Student: A lone histidine sits among the largely helical binding-site residues of this target, the terminase small subunit from unclassified Leptolyngbyaceae.

The target sequence is: MTANNMTANNDAMTAIESLEALLKAKIKLQDAQVEAQPMLQTVSLLFEPDPLNEDQKNILRNGLKNLRKLMEAHTAYGEAVTQAEPARSLVNQLFESQRKPTTNGKTDGKTTPVEEKATAK

The starting 64-residue minibinder is: SSAAEKFKKNLKKIIDTIEKLIDASDDDDDDDDDIEDIKKELKADAKKLLKGWKTFIDLIKNNN

Computed backbone of the complex, before any changes:
Amino acid sequence: MTANNMTANNDAMTAIESLEALLKAKIKLQDAQVEAQPMLQTVSLLFEPDPLNEDQKNILRNGLKNLRKLMEAHTAYGEAVTQAEPARSLVNQLFESQRKPTTNGKTDGKTTPVEEKATAK
Amino acid sequence: SSAAEKFKKNLKKIIDTIEKLIDASDDDDDDDDDIEDIKKELKADAKKLLKGWKTFIDLIKNNN
Repeated sequence: MTANNMTANNDAMTAIESLEALLKAKIKLQDAQVEAQPMLQTVSLLFEPDPLNEDQKNILRNGLKNLRKLMEAHTAYGEAVTQAEPARSLVNQLFESQRKPTTNGKTDGKTTPVEEKATAK
Repeated sequence: SSAAEKFKKNLKKIIDTIEKLIDASDDDDDDDDDIEDIKKELKADAKKLLKGWKTFIDLIKNNN
């Protein structure tokens, strides 16, 4: 009987599935952010004609729909992070056992040299 | 994280404010001063959410 192998194999499959779910939730959240941002950027223009007309209400209703989707995606992302915690902990333990002191130069062109970030966490 | 929690709180706030504005606008009994107050609130909500927008996107991108 190979119960230890099945348990370890199930843990590995669960970890892979949770990391895939986390990636999918991250992509959904990013897409929802792109869809919600235009209304937020134009909200002050909605009030230039003082009376709120039906066109402006429809813009707000569509914006509301997009913001609700963003809230749902944000909640789902938070749940996916929680469900992926064991897998991320395992990966971190593997990196710490093979860790090398090279983390201060991890810039892939996303971080501009104009600003330094002093994150204590 | 604290930034993610704050972003979610601001999202809930602006959703509630938009709902209030639509409801007030559909209700002929509501005062014009109430509608103007809700419009001001919505502008503040949006400004707050946009202020944290880039930080939140960067946090998600960096949280591989």

Tutor: Every structure and outcome we discuss is computed, with nothing measured.

Student: Is there any binding penalty from K12R/I14Y/S25A/I57V?

Tutor: Yes, a predicted penalty. The binder's new Tyr14 hydrogen-bonds to the backbone of target Met39, and Arg12 still rests on target Met71. But Ala25 gives up a hydrogen bond to target Lys57, Val57 hardly reaches target Gln33, and binder Trp53 loses its bond to target Gln37. These losses may outweigh the gain, and we keep the starting design.

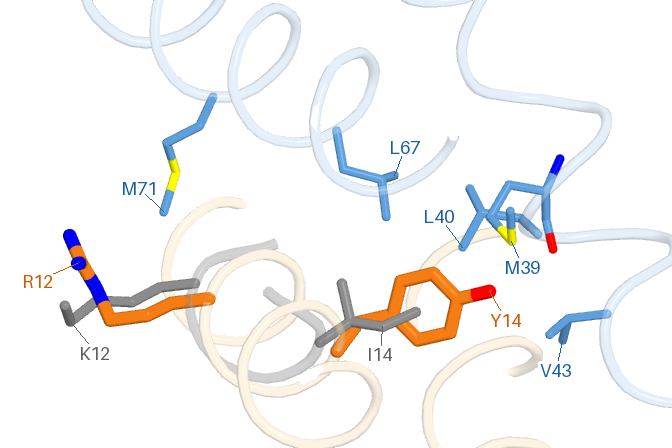
I14Y and K12R near target Met39, Leu40 and Met71, with old side chains gray, new ones orange and target residues blue. Only one of the repeated predictions is pictured each time, with dashes for its possible hydrogen bonds; a bond that most other predictions lack is treated as absent in the text.

Student: Does I14Y/I18V/W53N make a worse binder than the starting design?

Tutor: Yes, far worse in the prediction, with no reliable pose. Binder Trp53 originally spans target Gln33, Gln37, Leu40 and Leu70. Small, polar asparagine probably cannot cover that surface, though the other substitutions may contribute.

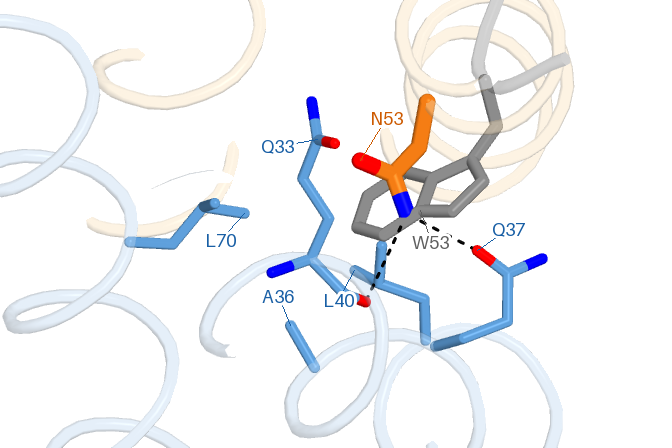
W53N beside target Gln33, Gln37, Leu40 and Leu70.

Student: What verdict would you give F7Y/I18V/E19V/K61L?

Tutor: Very unfavourable; predicted binding drops sharply and the placement is uncertain. Valine cannot keep binder Glu19's salt bridge to target Arg68, and shortening binder Ile18 may loosen its fit against target Leu60 and Leu64.

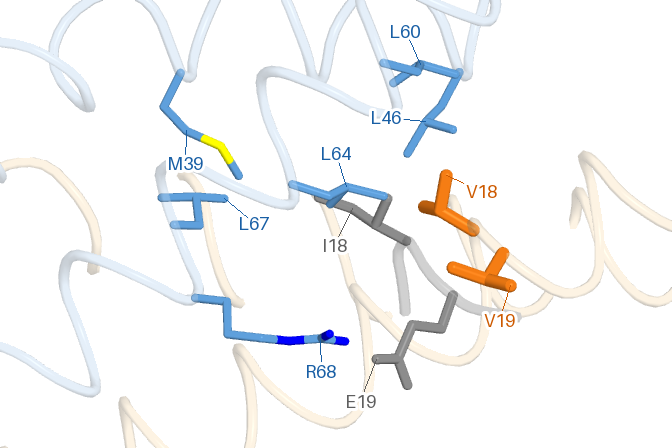
I18V and E19V near target Leu60, Leu64 and Arg68.

Student: Before I order I18L/I22Q/L42I/W53K, does it hurt binding?

Tutor: Yes, modelled binding suffers badly, and no convincing complex emerges. Binder Lys53 would bring a charge toward target Leu40 and Leu70, and binder Gln22 a polar group toward target Leu60. Both seem poor partners for leucines.

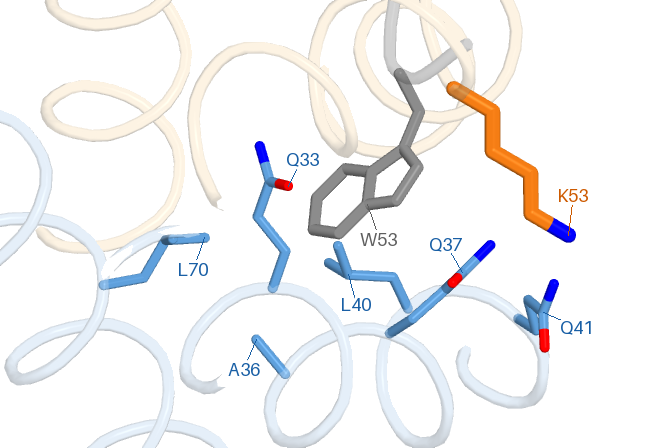
W53K laid onto the earlier pose, near target Gln37, Leu40 and Leu70.

Student: Is the binder improved by I14A/L42Y/W53Y?

Tutor: It appears not; predicted binding is much worse, with no dependable pose. Tyrosine offers less ring surface than binder Trp53, yet may be too bulky where binder Leu42 meets target Val43 and Phe47.

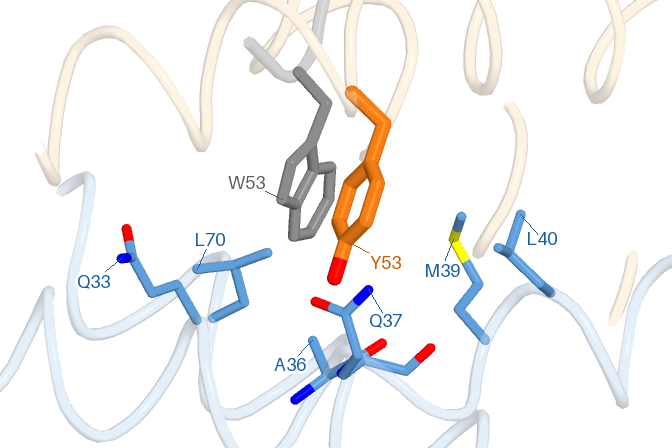
W53Y beside target Gln33, Gln37 and Leu40.

Student: Does F7I/K8R/I18V/D26G help or hurt?

Tutor: It hurts greatly in the prediction, leaving the new contacts unknown. Glycine removes binder Asp26's salt bridges to target Lys57 and Arg61, while isoleucine lacks the ring that binder Phe7 lays against target Leu70 and the histidine, His74. Either could matter.

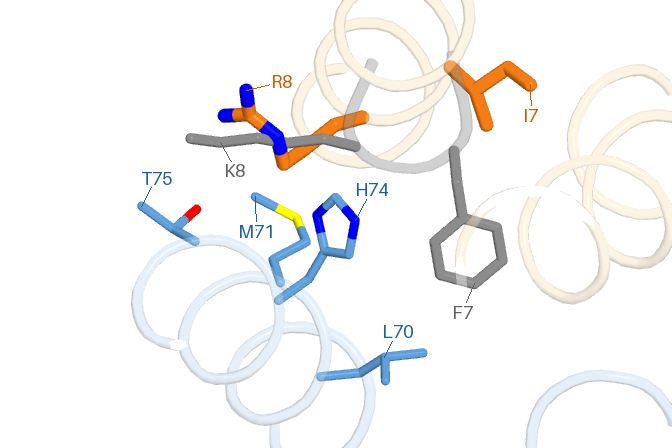
K8R and F7I near target Leu70, Met71, His74 and Thr75.

Student: Does S25E/D26E/W53F carry a binding penalty?

Tutor: Yes, a large predicted one, without a settled pose. Phenylalanine lacks the ring nitrogen that lets binder Trp53 hydrogen-bond to target Gln37. The longer glutamates might also fit poorly around target Lys57, so the cause remains open.

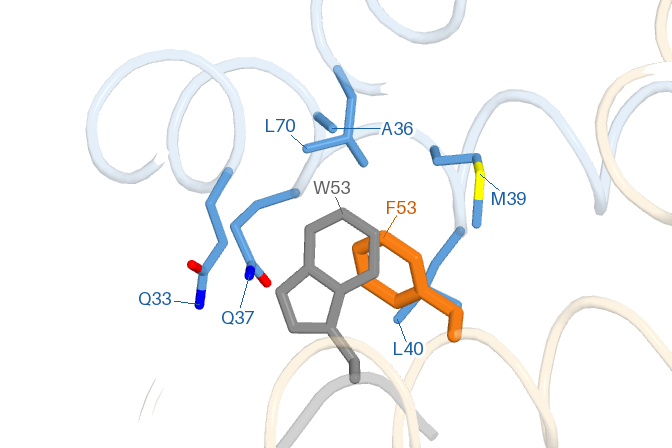
W53F beside target Gln37, Leu40 and Leu70.

Student: Is the binder worse after K8R/L11K/L42V/N63S?

Tutor: Yes, it is expected to bind far worse, and its position is unresolved. Binder Leu11 normally nestles among target Leu67, Leu70 and Met71. Burying a charged lysine in that greasy patch is a plausible cost.

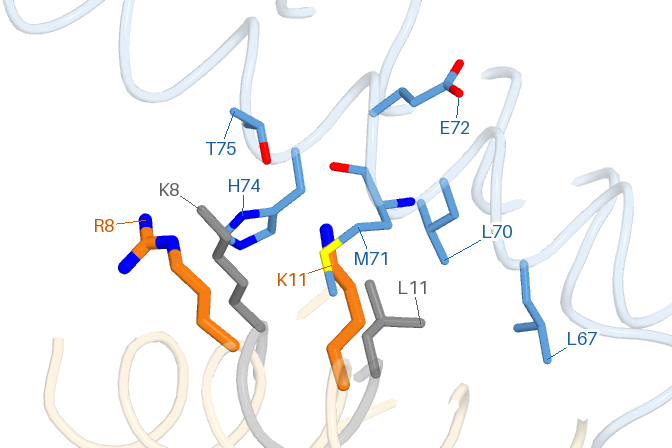
L11K and K8R laid onto the earlier pose, near target Leu67, Leu70, Met71 and His74.

Student: What is your verdict on A4S/E5R/I14Y/K43L?

Tutor: Favourable; predicted binding rises, making this the best design so far. Binder Ile14 only grazes target Leu40 and Leu67, whereas Tyr14 lies against both and hydrogen-bonds to the target's Met39 backbone. Binder Ser4 bonds to target His74, and Leu43 adds target Val43 to the lysine's contacts with target Ser44 and Phe47. Binder Arg5 makes no lasting contact. Together, the gains seem to outweigh lost hydrogen bonds to target Gln37 and Asp50.

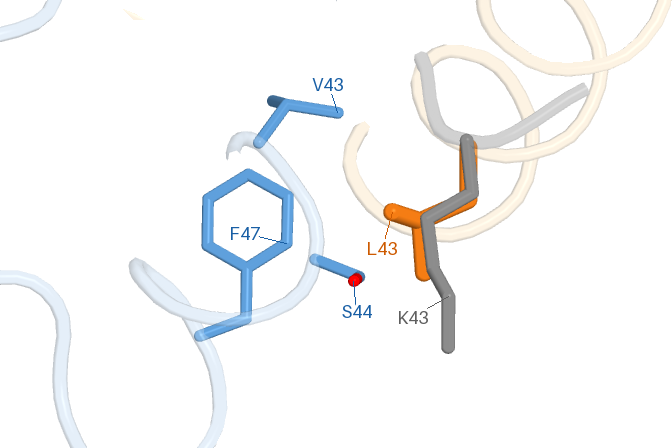
K43L beside target Val43, Ser44 and Phe47.

Student: Before I add I22L/I57G/I60V to that design, does it hurt?

Tutor: No, it is predicted to help, and this becomes the best design so far. Binder Leu22 keeps contact with target Leu60 and Arg61 and also reaches Lys57. Binder Val60 trades target Lys26 for Tyr77 while retaining Leu29. Binder Gly57 largely lets go of target Gln33, though Trp53 now bonds to that glutamine through backbone. Better fit at 22 and 60 may explain the gain, but no substitution is isolated.

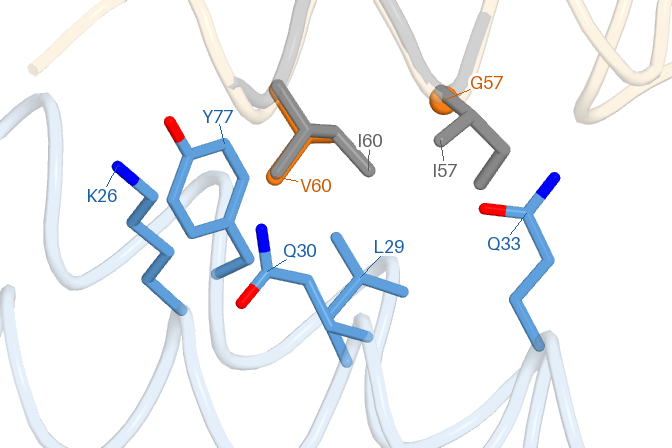
I60V and I57G near target Lys26, Leu29, Gln33 and Tyr77.

Student: Does Y14M/A46V/L49F/G57N improve on it?

Tutor: It appears not; modelled binding worsens. Binder Val46 gains packing against target Leu40 and Val43, Asn57 bonds to target Gln33, and Phe49 keeps target Leu40. However, binder Met14 loses the tyrosine's hold on target Met39, and Ile15 and Trp53 shed contacts too, which may tip the balance.

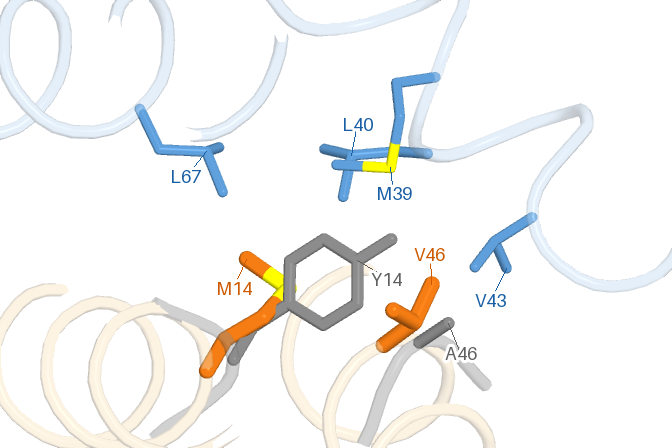
Y14M and A46V near target Met39, Leu40, Val43 and Leu67.

Student: Does Y14F/F56Y/D58E help or hurt?

Tutor: Neither; predicted binding is about level, so the best design so far stands. Binder Phe14 loses the hydrogen bond but still touches target Met39, Leu40 and Leu67. Target His74 gains a bond from binder Tyr56 and loses those from Ser4, while binder Glu58 has no steady partner. The ring at 14 may matter more than its hydroxyl, unless Tyr56 compensates.

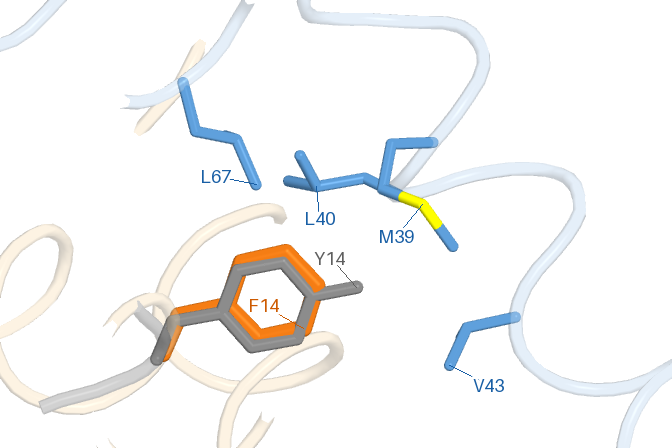
Y14F beside target Met39, Leu40 and Leu67.

Student: Any penalty from F7W/L11M/I15K/L21A?

Tutor: Yes, a severe one in the prediction, with no trustworthy pose. Binder Ile15 lies against target Leu64, Leu67 and Met71, probably a poor home for lysine. Trimming binder Leu21 may also forfeit its contact with target Leu52.

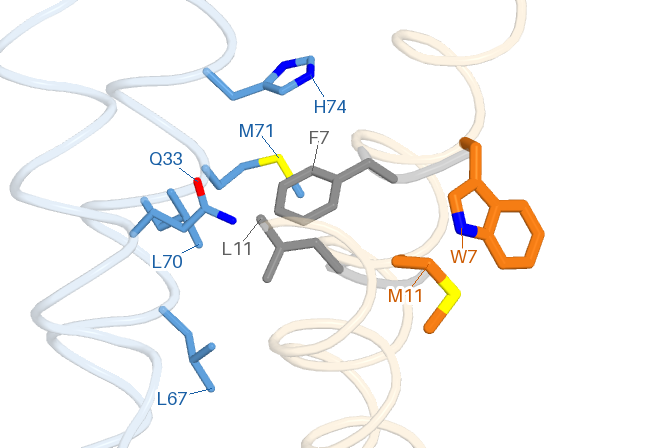
F7W and L11M laid onto the earlier pose, near target Leu67, Leu70, Met71 and His74.

Student: Is F7H/L11F/E19S/K61S worse than the best design so far?

Tutor: Yes, computed binding is far weaker, and the arrangement is unclear. Binder Phe11 may crowd target Leu67, Leu70 and Met71. Binder His7 is also more polar than phenylalanine, and Ser19 cannot form the salt bridge to target Arg68.

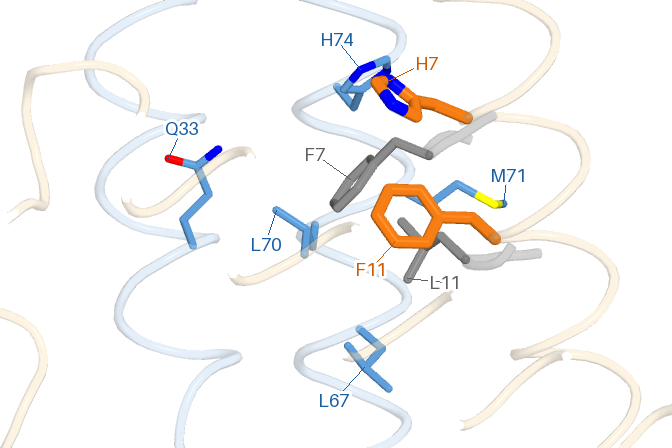
L11F and F7H near target Leu67, Leu70, Met71 and His74.

Student: How would you judge L11F/K12Q/I18E/E19Q?

Tutor: Strongly unfavourable for predicted binding, with no credible placement. Binder Glu18 would put a charge against target Leu60 and Leu64, while Gln19 removes the charge that pairs with target Arg68. Crowding at binder position 11 may contribute again.

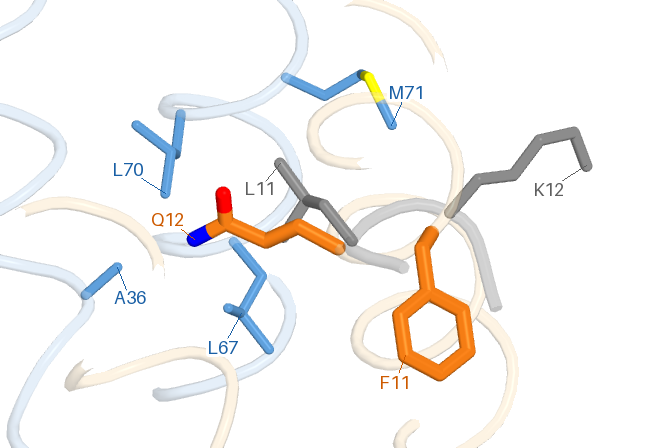
L11F and K12Q laid onto the earlier pose, near target Leu67, Leu70 and Met71.

Student: Before I order I18V/L21K/K39L/K61Q, does binding suffer?

Tutor: Yes, heavily in the prediction, and the binder adopts a different pose. Binder Leu21's contact with target Leu52 gives way to Lys21 touching target Leu46 and bonding to the Glu48 backbone. Binder Val18 and Leu39 merely brush target Leu46, and the former lysines' bonds to target Asp50 and Lys26 disappear. The shift makes blame hard to assign.

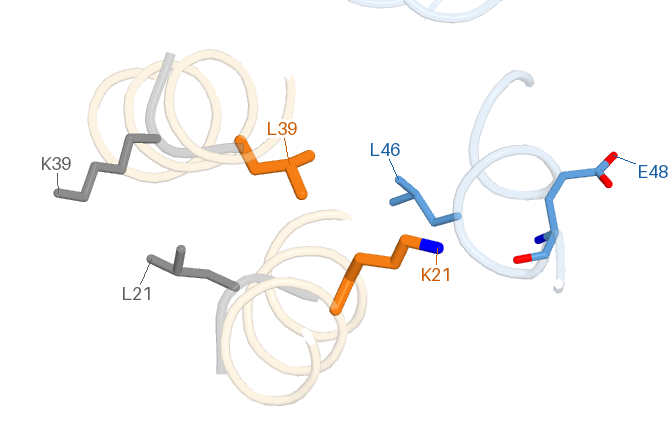
L21K and K39L near target Leu46 and Glu48, with the old binder laid onto the new pose.

Student: Which design is best overall?

Tutor: The one combining A4S/E5R/I14Y/K43L with I22L/I57G/I60V. It is predicted to bind far better than the start, with a confidently modelled interface.

Its sequence is: SSASRKFKKNLKKYIDTIEKLLDASDDDDDDDDDIEDIKKELLADAKKLLKGWKTFGDLVKNNN

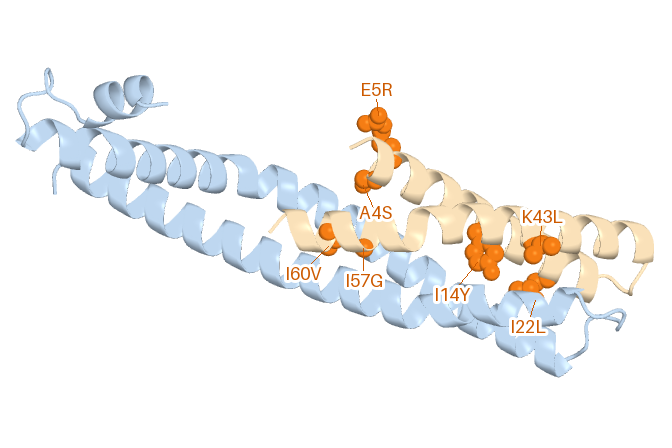
The final complex, with the target pale blue, the binder pale orange and side chains that differ from the start as orange spheres.

Student: What does this target want from a binder?

Tutor: On the binder's first helix, the predictions favor a hydrophobic stripe of Phe7, Leu11, Ile15, Ile18 and Leu22 along target Leu60, Leu64, Leu67, Leu70 and Met71. An aromatic ring at binder position 14 covers target Met39 and Leu40. At the edge, binder Glu19 pairs with target Arg68, and binder Asp26 with target Lys57 and Arg61.

On the second helix, they favor Trp53 spanning target Gln33, Gln37, Leu40 and Leu70, supported by aliphatic side chains at binder positions 42, 43 and 60 and an aromatic at 56.

They argue against putting charges in the stripe, enlarging Leu11, shortening Ile18, removing the salt bridges or replacing Trp53. Because the substitutions come in groups, each rule is an inference.